# Editing a nanobody against a Halorubrum HTH domain-containing protein

The surface this nanobody is modelled to cover runs along a helix near the target's N-terminus and extends to nearby loops and a short strand near its C-terminus. The helix carries leucines, threonines, alanine and valine, with charged residues toward either end. The target is a helix-turn-helix (HTH) domain-containing protein from Halorubrum, possibly just one domain of it.

Target sequence: MSDTRQNFLTVLTSIAVWTEEQRRGFTVSELAEHTYGVSERTVRRCVRDLQQDGFVKKREDGLYYPLMTIQPSIFHP

Starting nanobody: QVQLQESGGGLVQAGGSLRLSCAASGSISDNFLTTWYRQAPGKQREWVATMYDDGSTKYASSVEGRFTLSRDNAKNTVYLQMNSLKPEDTAVYYCNLLYGRTFYWGQGTQVTVSS

A model of the two together, with the target as the first chain:
């Protein structure tokens, strides 16, 4: 498996977890501290690529926000 | 639509084992990513392990060698086998699933390791 694909998916998952935990946008530095096994340089590259692919958007406040859908399981009301 | 069912948590003595299950059902194929996180009271959620959609795995250093992911594609279920459990493994364990552009996660299953 290529490191590029694994890093992409790992960073995407970290964004989802950040959003549920912090309930706000993130900077690259903040996400990197929350992303295990991936350097800040790599996180920065992944976030740029994720924005190009439509998974996140940087807003006017300088923070990144997810464009993906995050849903809890319906088995635990 | 995809639903997750976490199971397998419980109370176990230190040195014991548990197997957690993360079962996905609904409109899903076998190309999903599953991540386990855990959270002890008053602590930040901690990454535990990831099974990528190609079956490859990564583990946090705190659990590597003790925890093992496996997958049953026929059931769309990922298992987390937890061996040599320690009191510091006590937490609510969350299964998270990324499929398509949607991230799903469950409500968690409690694991308690007593000395």
């Amino acid at each position: 498996m290529s490191d590029t694909r694994q890093n992409f998916l790992t960073v995407l998952t970290s964004i989802a977890v950040w959003t549920e935990e912090q309930r706000r946008g993130f900077t690259v530095s903040e996400l990197a501290e929350h992303t295990y096994g991936v350097s800040e340089r790599t996180v920065r590259r992944c976030v740029r690529d994720l924005q190009q692919d439509g998974f996140v958007k940087k807003r006017e406040d300088g923070l990144y926000y997810p464009l993906m859908t995050i849903q809890p399981s319906i088995f635990h009301p | 639509q995809v639903q997750l069912q976490e199971s397998g948590g419980g109370l176990v003595q230190a040195g014991g084992s548990l197997r957690l299950s993360c079962a996905a059902s609904g409109s899903i194929s076998d190309n999903f990513l599953t991540t386990w996180y855990r959270q002890a009271p008053g602590k930040q959620r901690e990454w535990v392990a990831t099974m990528y959609d190609d079956g490859s795995t990564k583990y946090a250093s705190s659990v590597e060698g003790r925890f093992t992911l496996s997958r049953d594609n026929a059931k769309n279920t990922v298992y987390l086998q937890m061996n040599s459990l320690k009191p510091e493994d006590t937490a609510v364990y969350y299964c998270n699933l990324l499929y398509g552009r949607t991230f799903y996660w469950g409500q968690g299953t409690q694991v308690t390791v007593s000395s």

Nothing here is measured at the bench: structures and effects on binding are all model predictions. Numbering runs sequentially along each chain rather than following an antibody scheme, and CDR1 to CDR3 are the nanobody's variable loops. Each round edits the working design, meaning the best so far, and edits are discarded unless they improve on it. The model cannot place the starting nanobody on the target with confidence.

## Round 1: L33P and F103S

Binder Leu33 in CDR1 becomes proline and Phe103 in CDR3 becomes serine; neither has contacts that can be assigned yet. The pair is predicted to weaken binding. The variant also lacks a reliable placement, so contacts cannot explain the decline.

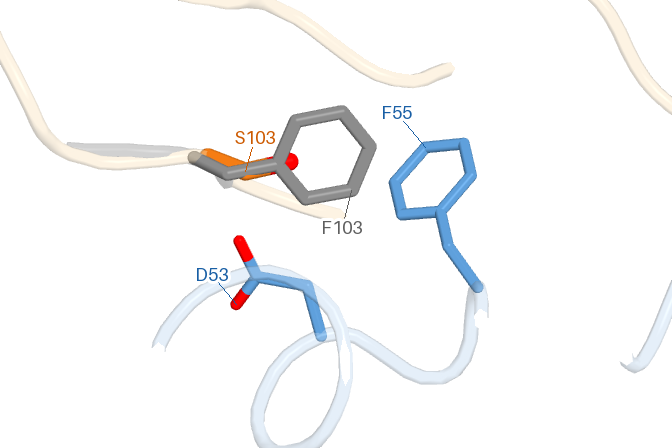
F103S near target Asp53 and Phe55, with the old binder laid onto the new pose, the old side chain gray, the new one orange and target residues blue. Here and below, any dashes link polar atoms that lie close in one sampled model; the description keeps to bonds found in a majority of the models.

## Round 2: Y52F and Y104V

Binder Tyr52 in CDR2 loses its hydroxyl and Tyr104 in CDR3 shrinks to valine, again with no known contacts. This variant is predicted to bind much more tightly and becomes the working design.

A credible pose emerges, with binder Phe52 against target Gln6 and Leu9, and binder Val104 grazing target Gln71. A less polar ring may suit the leucine, and valine may relieve crowding beside the strand, but either edit or both could be responsible.

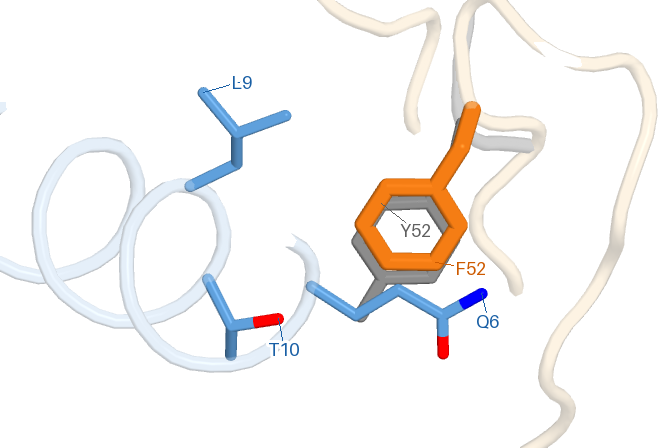
Y52F beside target Gln6, Leu9 and Thr10.

## Round 3: F32Y, L33V and V104Y

Binder Phe32, which has no consistent target partner, gains a hydroxyl. Leu33, resting on target Leu9, shortens to valine, and Val104, grazing target Gln71, reverts to tyrosine. The combination is computed to be strongly unfavorable. The pose becomes uncertain, perhaps because bulk returns at 104, though the three effects cannot be separated.

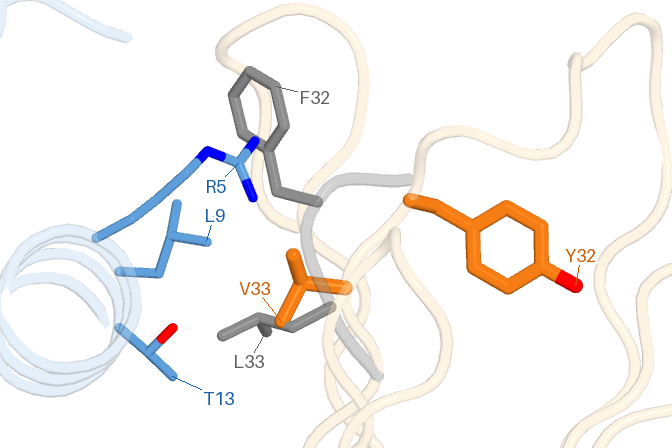
L33V and F32Y with target Arg5, Leu9 and Thr13.

## Round 4: D53E and K58Q

In CDR2, binder Asp53, salt-bridged to target Arg5, lengthens to glutamate. Binder Lys58, brushing target Gln6 and Asn7, becomes glutamine. By the model, the variant is far less likely to bind, and it has no trustworthy placement. Glutamate keeps the charge, so the cause may be its reach or the loss of the lysine.

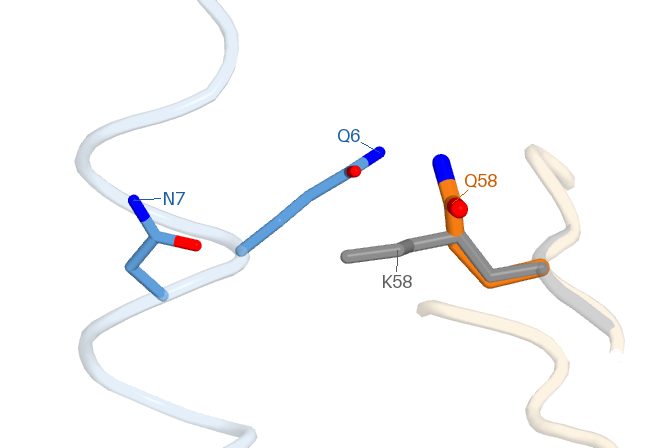
K58Q near target Gln6 and Asn7, with the variant laid onto the earlier pose.

## Round 5: F103V

Valine replaces binder Phe103, whose ring sits among target Thr13, Ala16, Val17 and Ile70 while its backbone hydrogen-bonds to that of target Thr69 and Gln71. This single edit is predicted to diminish binding sharply. No clear pose remains. Valine is hydrophobic too, but probably too small to fill the space between helix and strand.

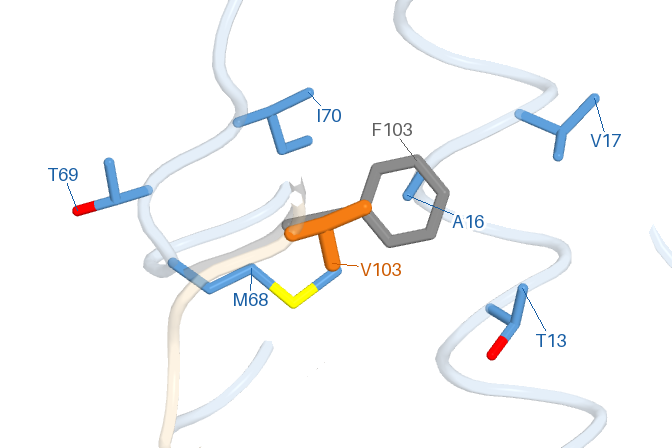
F103V among target Thr13, Ala16, Val17 and Ile70.

## Round 6: L98A and V104L

In CDR3, binder Leu98, touching target Leu12, is trimmed to alanine, while Val104, near target Gln71, grows to leucine. Predicted binding weakens greatly, and the model cannot settle on a pose. Alanine plausibly falls short of the target leucine, although the larger residue at 104 may contribute.

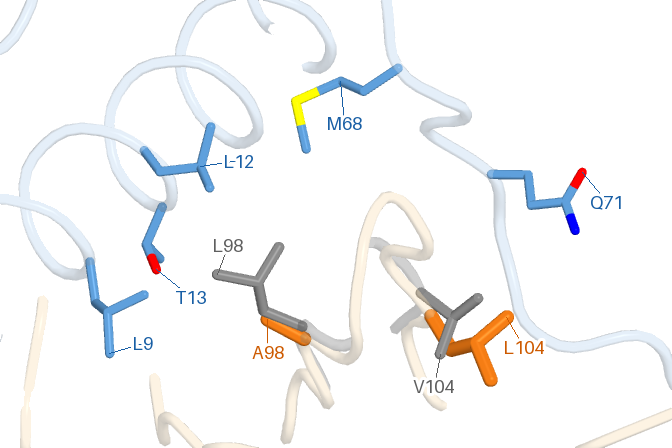
L98A and V104L laid onto the earlier pose, near target Leu12 and Gln71.

## Round 7: S56G and F103T

Binder Ser56 in CDR2, hydrogen-bonded to target Gln6, becomes glycine, and Phe103, between the target's helix and strand, becomes threonine. The variant is predicted to bind far more weakly, with no dependable contacts. Threonine is shaped much like valine, so losing the ring could suffice, as in round 5. The serine's share is unknown.

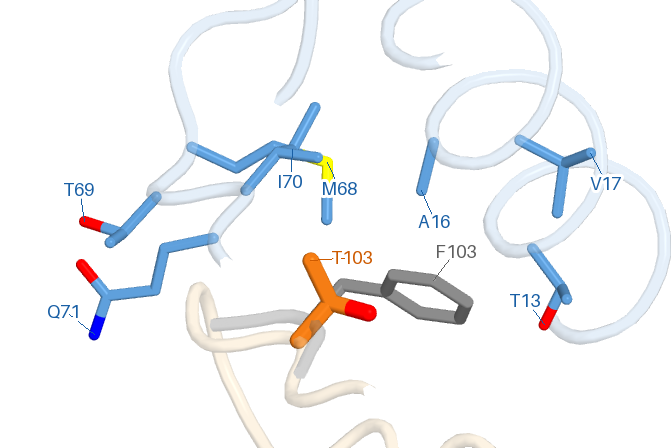
F103T laid onto the earlier pose, among target Ala16, Val17 and Ile70.

## Round 8: L98I

Binder Leu98, against target Leu12, changes to its isomer isoleucine. The edit is computed to be unfavorable.

Ile98 still reaches target Leu12. Binder Tyr37 gains packing with target Thr13, as does binder Arg101 with target Gly54, but binder Trp105 loses a backbone hydrogen bond to target Ser73. Branching closer to the backbone may nudge CDR3 out of its best alignment with the target.

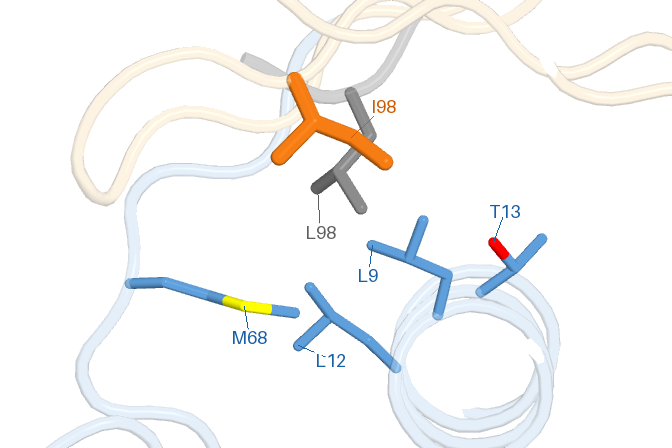
L98I beside target Leu9, Leu12, Thr13 and Met68.

## Round 9: F32L, S56W and R101I

Binder Phe32, without a steady partner, becomes leucine, and Ser56, bonded to target Gln6, becomes tryptophan. Isoleucine replaces binder Arg101, which lies against target Phe55, hydrogen-bonds to the backbone of target Asp53 and Gly54, and pairs backbones with target Thr69.

Together the edits are predicted to weaken binding severely, leaving the pose unresolved. Isoleucine cannot supply arginine's side-chain hydrogen bonds, and tryptophan may crowd the serine's site.

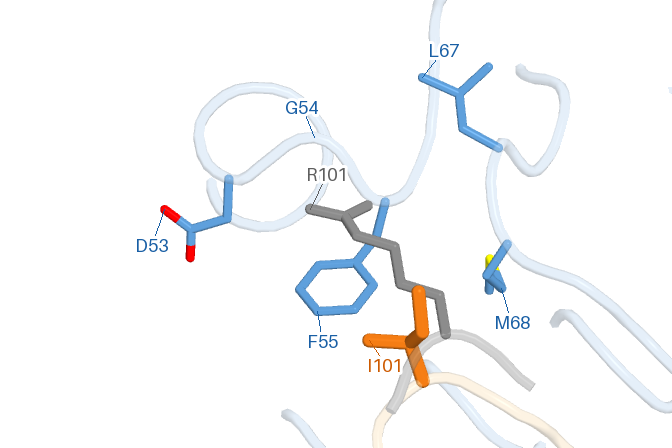
R101I near target Asp53, Gly54 and Phe55.

## Round 10: F52Y, F103L and V104Y

Tyrosine returns at binder Phe52, on target Gln6 and Leu9, and at Val104, beside target Gln71. Binder Phe103, between helix and strand, becomes leucine. The model finds this variant much less likely to bind and cannot place it reliably. Since round 2 is undone here, the result says little about leucine at 103.

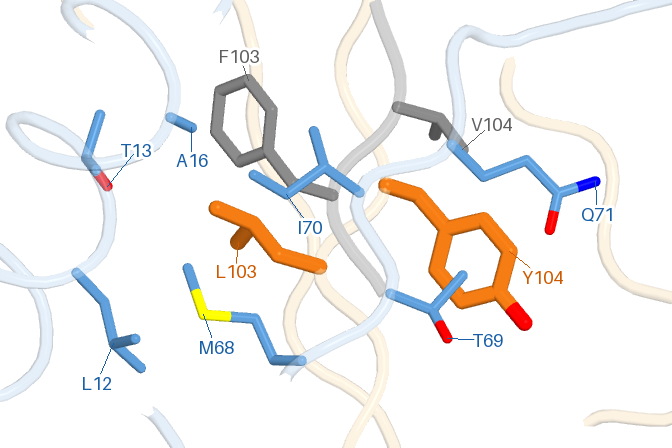
F103L and V104Y with target Thr13, Ala16, Ile70 and Gln71.

## Round 11: L98E, R101G and T102K

Binder Leu98, on target Leu12, becomes glutamate; Arg101, on the target's Asp53 to Phe55 stretch, becomes glycine; and Thr102, on target Thr69, becomes lysine. The computed effect is highly unfavorable, and no convincing complex forms. Putting a charge against leucine and stripping away the arginine side chain are both plausible costs.

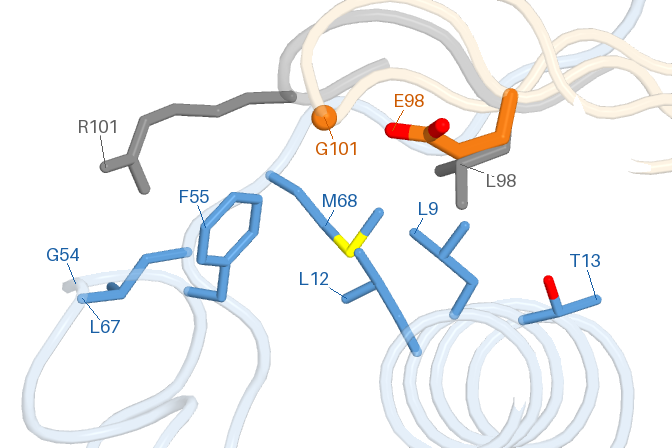
R101G and L98E laid onto the earlier pose, near target Leu12, Gly54 and Phe55.

## Round 12: S56N, R101K and V104D

Binder Ser56, bonded to target Gln6, becomes asparagine; Arg101, against target Phe55, becomes lysine; and Val104, near target Gln71, becomes aspartate. Binding is predicted to diminish greatly, and the placement is again doubtful. Lysine keeps the charge but lacks arginine's flat group of hydrogen-bond donors, which may matter alongside the other edits.

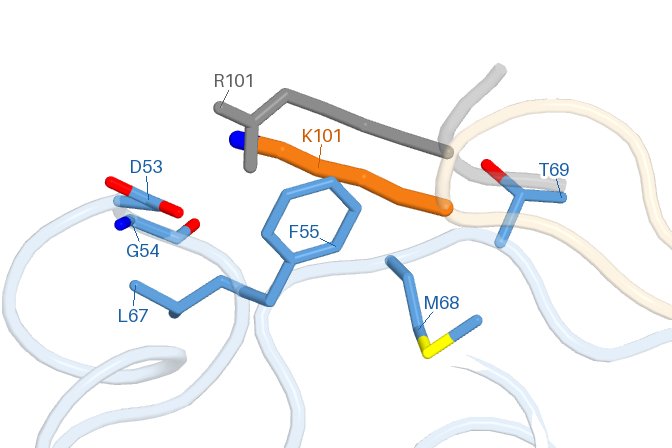
R101K laid onto the earlier pose, near target Asp53, Gly54, Phe55 and Thr69.

## Round 13: L33V

Binder Leu33, resting on target Leu9, shortens to valine, this time alone. The edit is predicted to boost binding and joins the working design.

Val33 keeps the same partner, so the contacts do not explain the gain; a compact side chain may simply fit more easily. Round 3 included this same edit, which shows how a combination can hide a useful change.

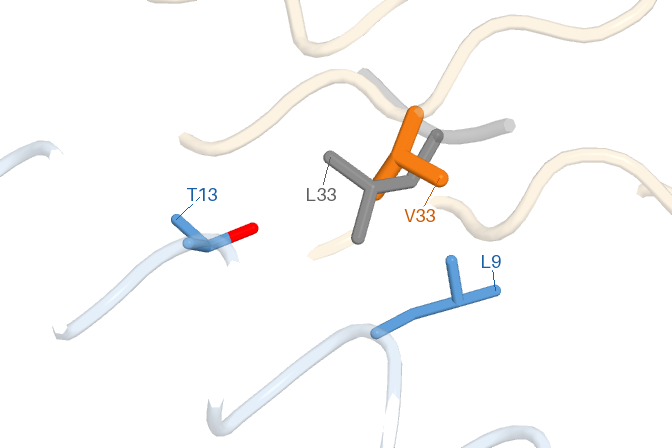
L33V beside target Leu9 and Thr13.

## Round 14: L98M, R101P and F103W

Binder Leu98, on target Leu12, becomes methionine; Arg101, paired with target Thr69, becomes proline; and Phe103, on target Ala16, Val17 and Ile70, becomes tryptophan. The result is predicted to bind much more weakly, without a defined pose. Proline has no backbone NH for strand pairing, and tryptophan may overfill its site, but neither effect is isolated.

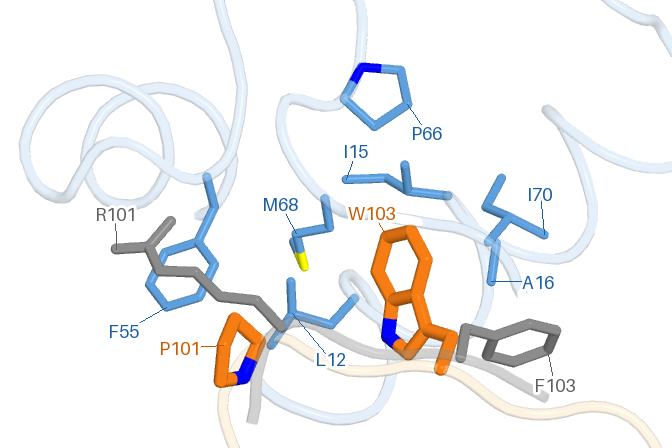
F103W and R101P with target Ala16, Phe55, Met68 and Ile70.

## Round 15: F52L

Binder Phe52, now covering target Met1, Gln6 and Leu9, becomes leucine. This is computed to be very unfavorable.

The pose shifts, and Leu52 meets target Met1, Arg5 and Leu9. Binder Asp54 loses target Met1, and binder Trp47 loses target Tyr36. New contacts from framework Tyr37, Gln44 and Glu46, respectively to target Thr13, the Glu33 backbone and Tyr36, apparently do not compensate. The broad aromatic ring probably helps set the nanobody's orientation.

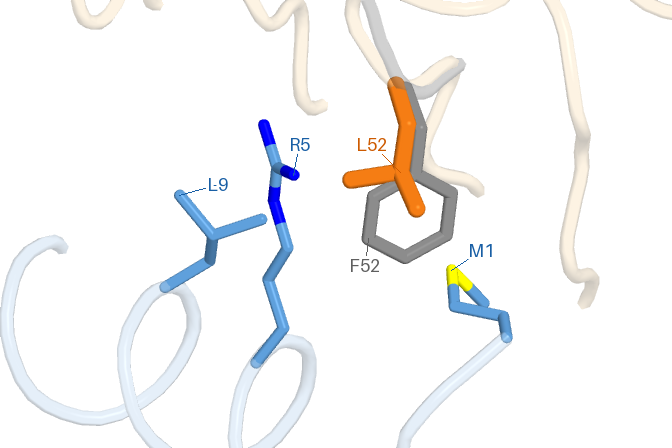
F52L near target Met1, Arg5 and Leu9, with the old binder laid onto the new pose.

## Round 16: D30T, N31S and V104Y

Binder Asp30 and Asn31, CDR1 residues without lasting target contacts, become threonine and serine. Val104, now seated on target Gln71, becomes tyrosine. The model makes binding far less likely and offers no secure pose. Tyrosine at 104 is the natural suspect, given rounds 3 and 10, although the CDR1 edits could reshape their loop.

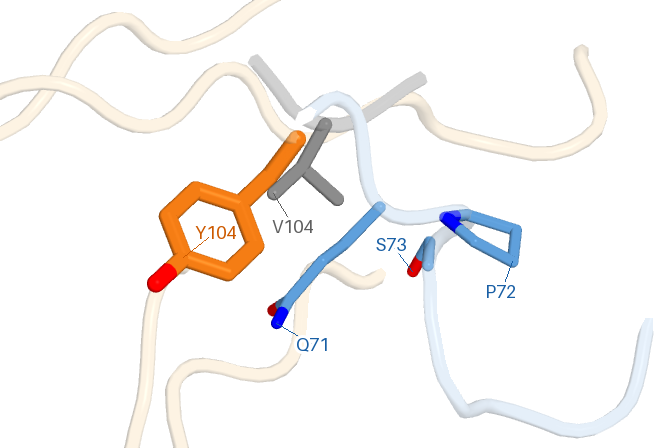
V104Y beside target Gln71, Pro72 and Ser73.

## Round 17: F52L, D53S and N96Y

Binder Phe52, over target Met1, Gln6 and Leu9, becomes leucine; Asp53, paired with target Arg5, becomes serine; and Asn96, skimming target Thr13 and Val17, becomes tyrosine. These edits are predicted to weaken binding drastically, and no new contacts can be trusted. F52L is costly even alone, and removing the salt bridge or adding bulk at 96 may compound it.

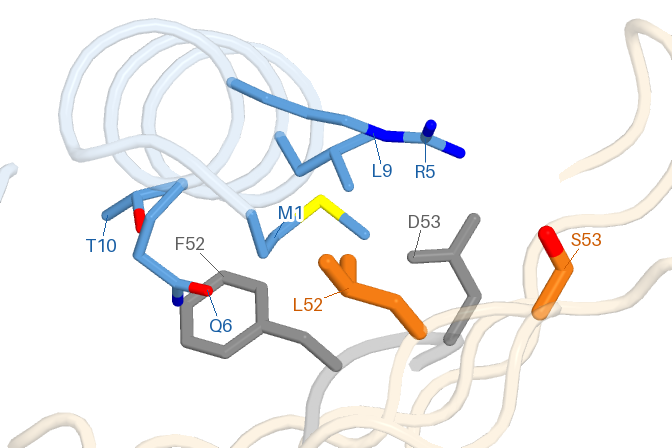
F52L and D53S with target Met1, Arg5, Gln6 and Leu9.

## Round 18: S29D, F32Y and T35S

In CDR1, binder Ser29 and Phe32, neither steadily touching the target, become aspartate and tyrosine. Thr35, just reaching target Thr13, becomes serine. The set is predicted to strengthen binding, and all three edits enter the working design.

Contacts at these positions are unchanged, while binder Thr102 loosens its contact with target Thr69. Neither observation explains the gain, which may come from the shape of CDR1.

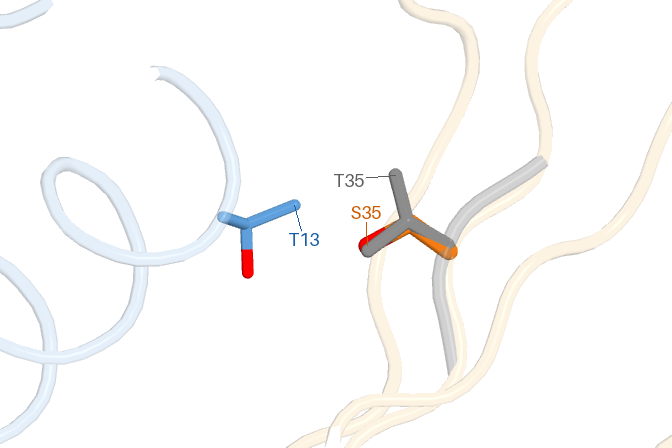
T35S beside target Thr13.

## Round 19: S56E and T102K

Binder Ser56, bonded to target Gln6, becomes glutamate, and Thr102, lightly touching target Thr69 and Gln71, becomes lysine. The pair is predicted to diminish binding substantially.

The nanobody adopts a different pose, with its Glu56 against target Pro77 and its Lys102 salt-bridged to target Asp53. The long, charged side chains may fit the earlier interface poorly, and a new salt bridge need not repay that loss.

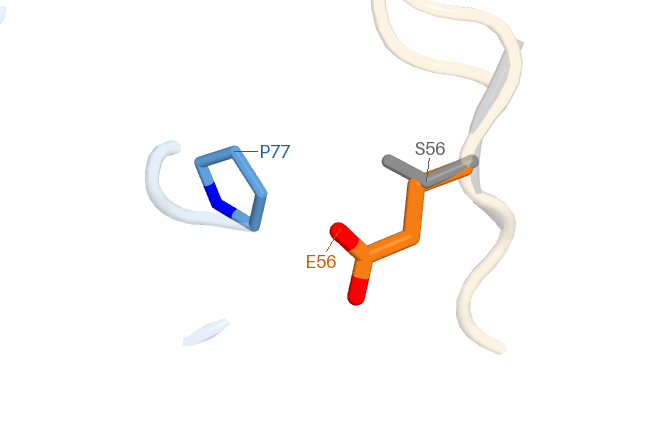
S56E near target Pro77, with the old binder laid onto the new pose.

## The final design and what the target wants

The best design overall comes from round 18 and carries S29D, F32Y, L33V, T35S, Y52F and Y104V. It is predicted to bind much more tightly than the start, with moderate confidence in the modelled interface.

Final nanobody: QVQLQESGGGLVQAGGSLRLSCAASGSIDDNYVTSWYRQAPGKQREWVATMFDDGSTKYASSVEGRFTLSRDNAKNTVYLQMNSLKPEDTAVYYCNLLYGRTFVWGQGTQVTVSS

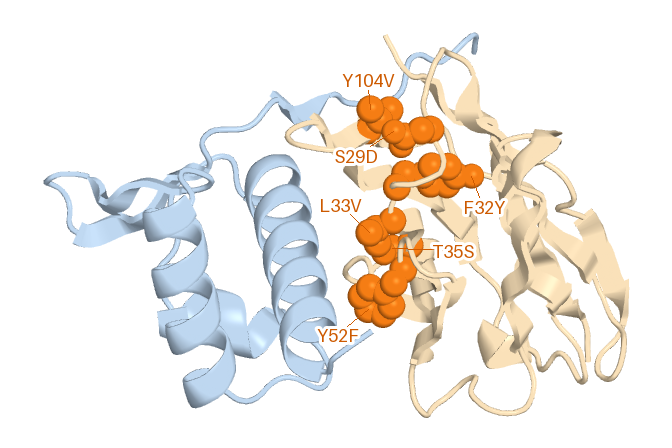
The final complex, with the target pale blue, the binder pale orange and side chains that differ from the start as orange spheres.

The predictions favor a CDR3 that lies along the target's strand, with binder Arg101, Phe103 and the adjoining framework Trp105 making backbone hydrogen bonds to target Thr69 and Gln71. They favor phenylalanine at 103 between helix and strand, and leucine over isoleucine at 98 against target Leu12. Arginine at 101 and compact valine at 104 also appear preferred, though that evidence comes from combined edits.

Near the start of the target helix, the predictions favor phenylalanine at binder position 52 and valine at 33, both against target Leu9. Short polar residues flank them: binder Asp53 meets target Arg5, binder Asp54 meets target Met1, and binder Ser56 meets target Gln6. The framework adds contacts that no round tests directly, with its Tyr37 on target Val17, its Arg45 bridging target Glu20 and Glu21, and its Trp47 and Ser61 at target Tyr36.

The clearest thing to avoid, by the model, is trading the ring at binder position 52 or 103 for a smaller aliphatic side chain. With less certainty, the predictions also argue against tyrosine at 104, replacing Arg101, and long or charged side chains at 56 and 102.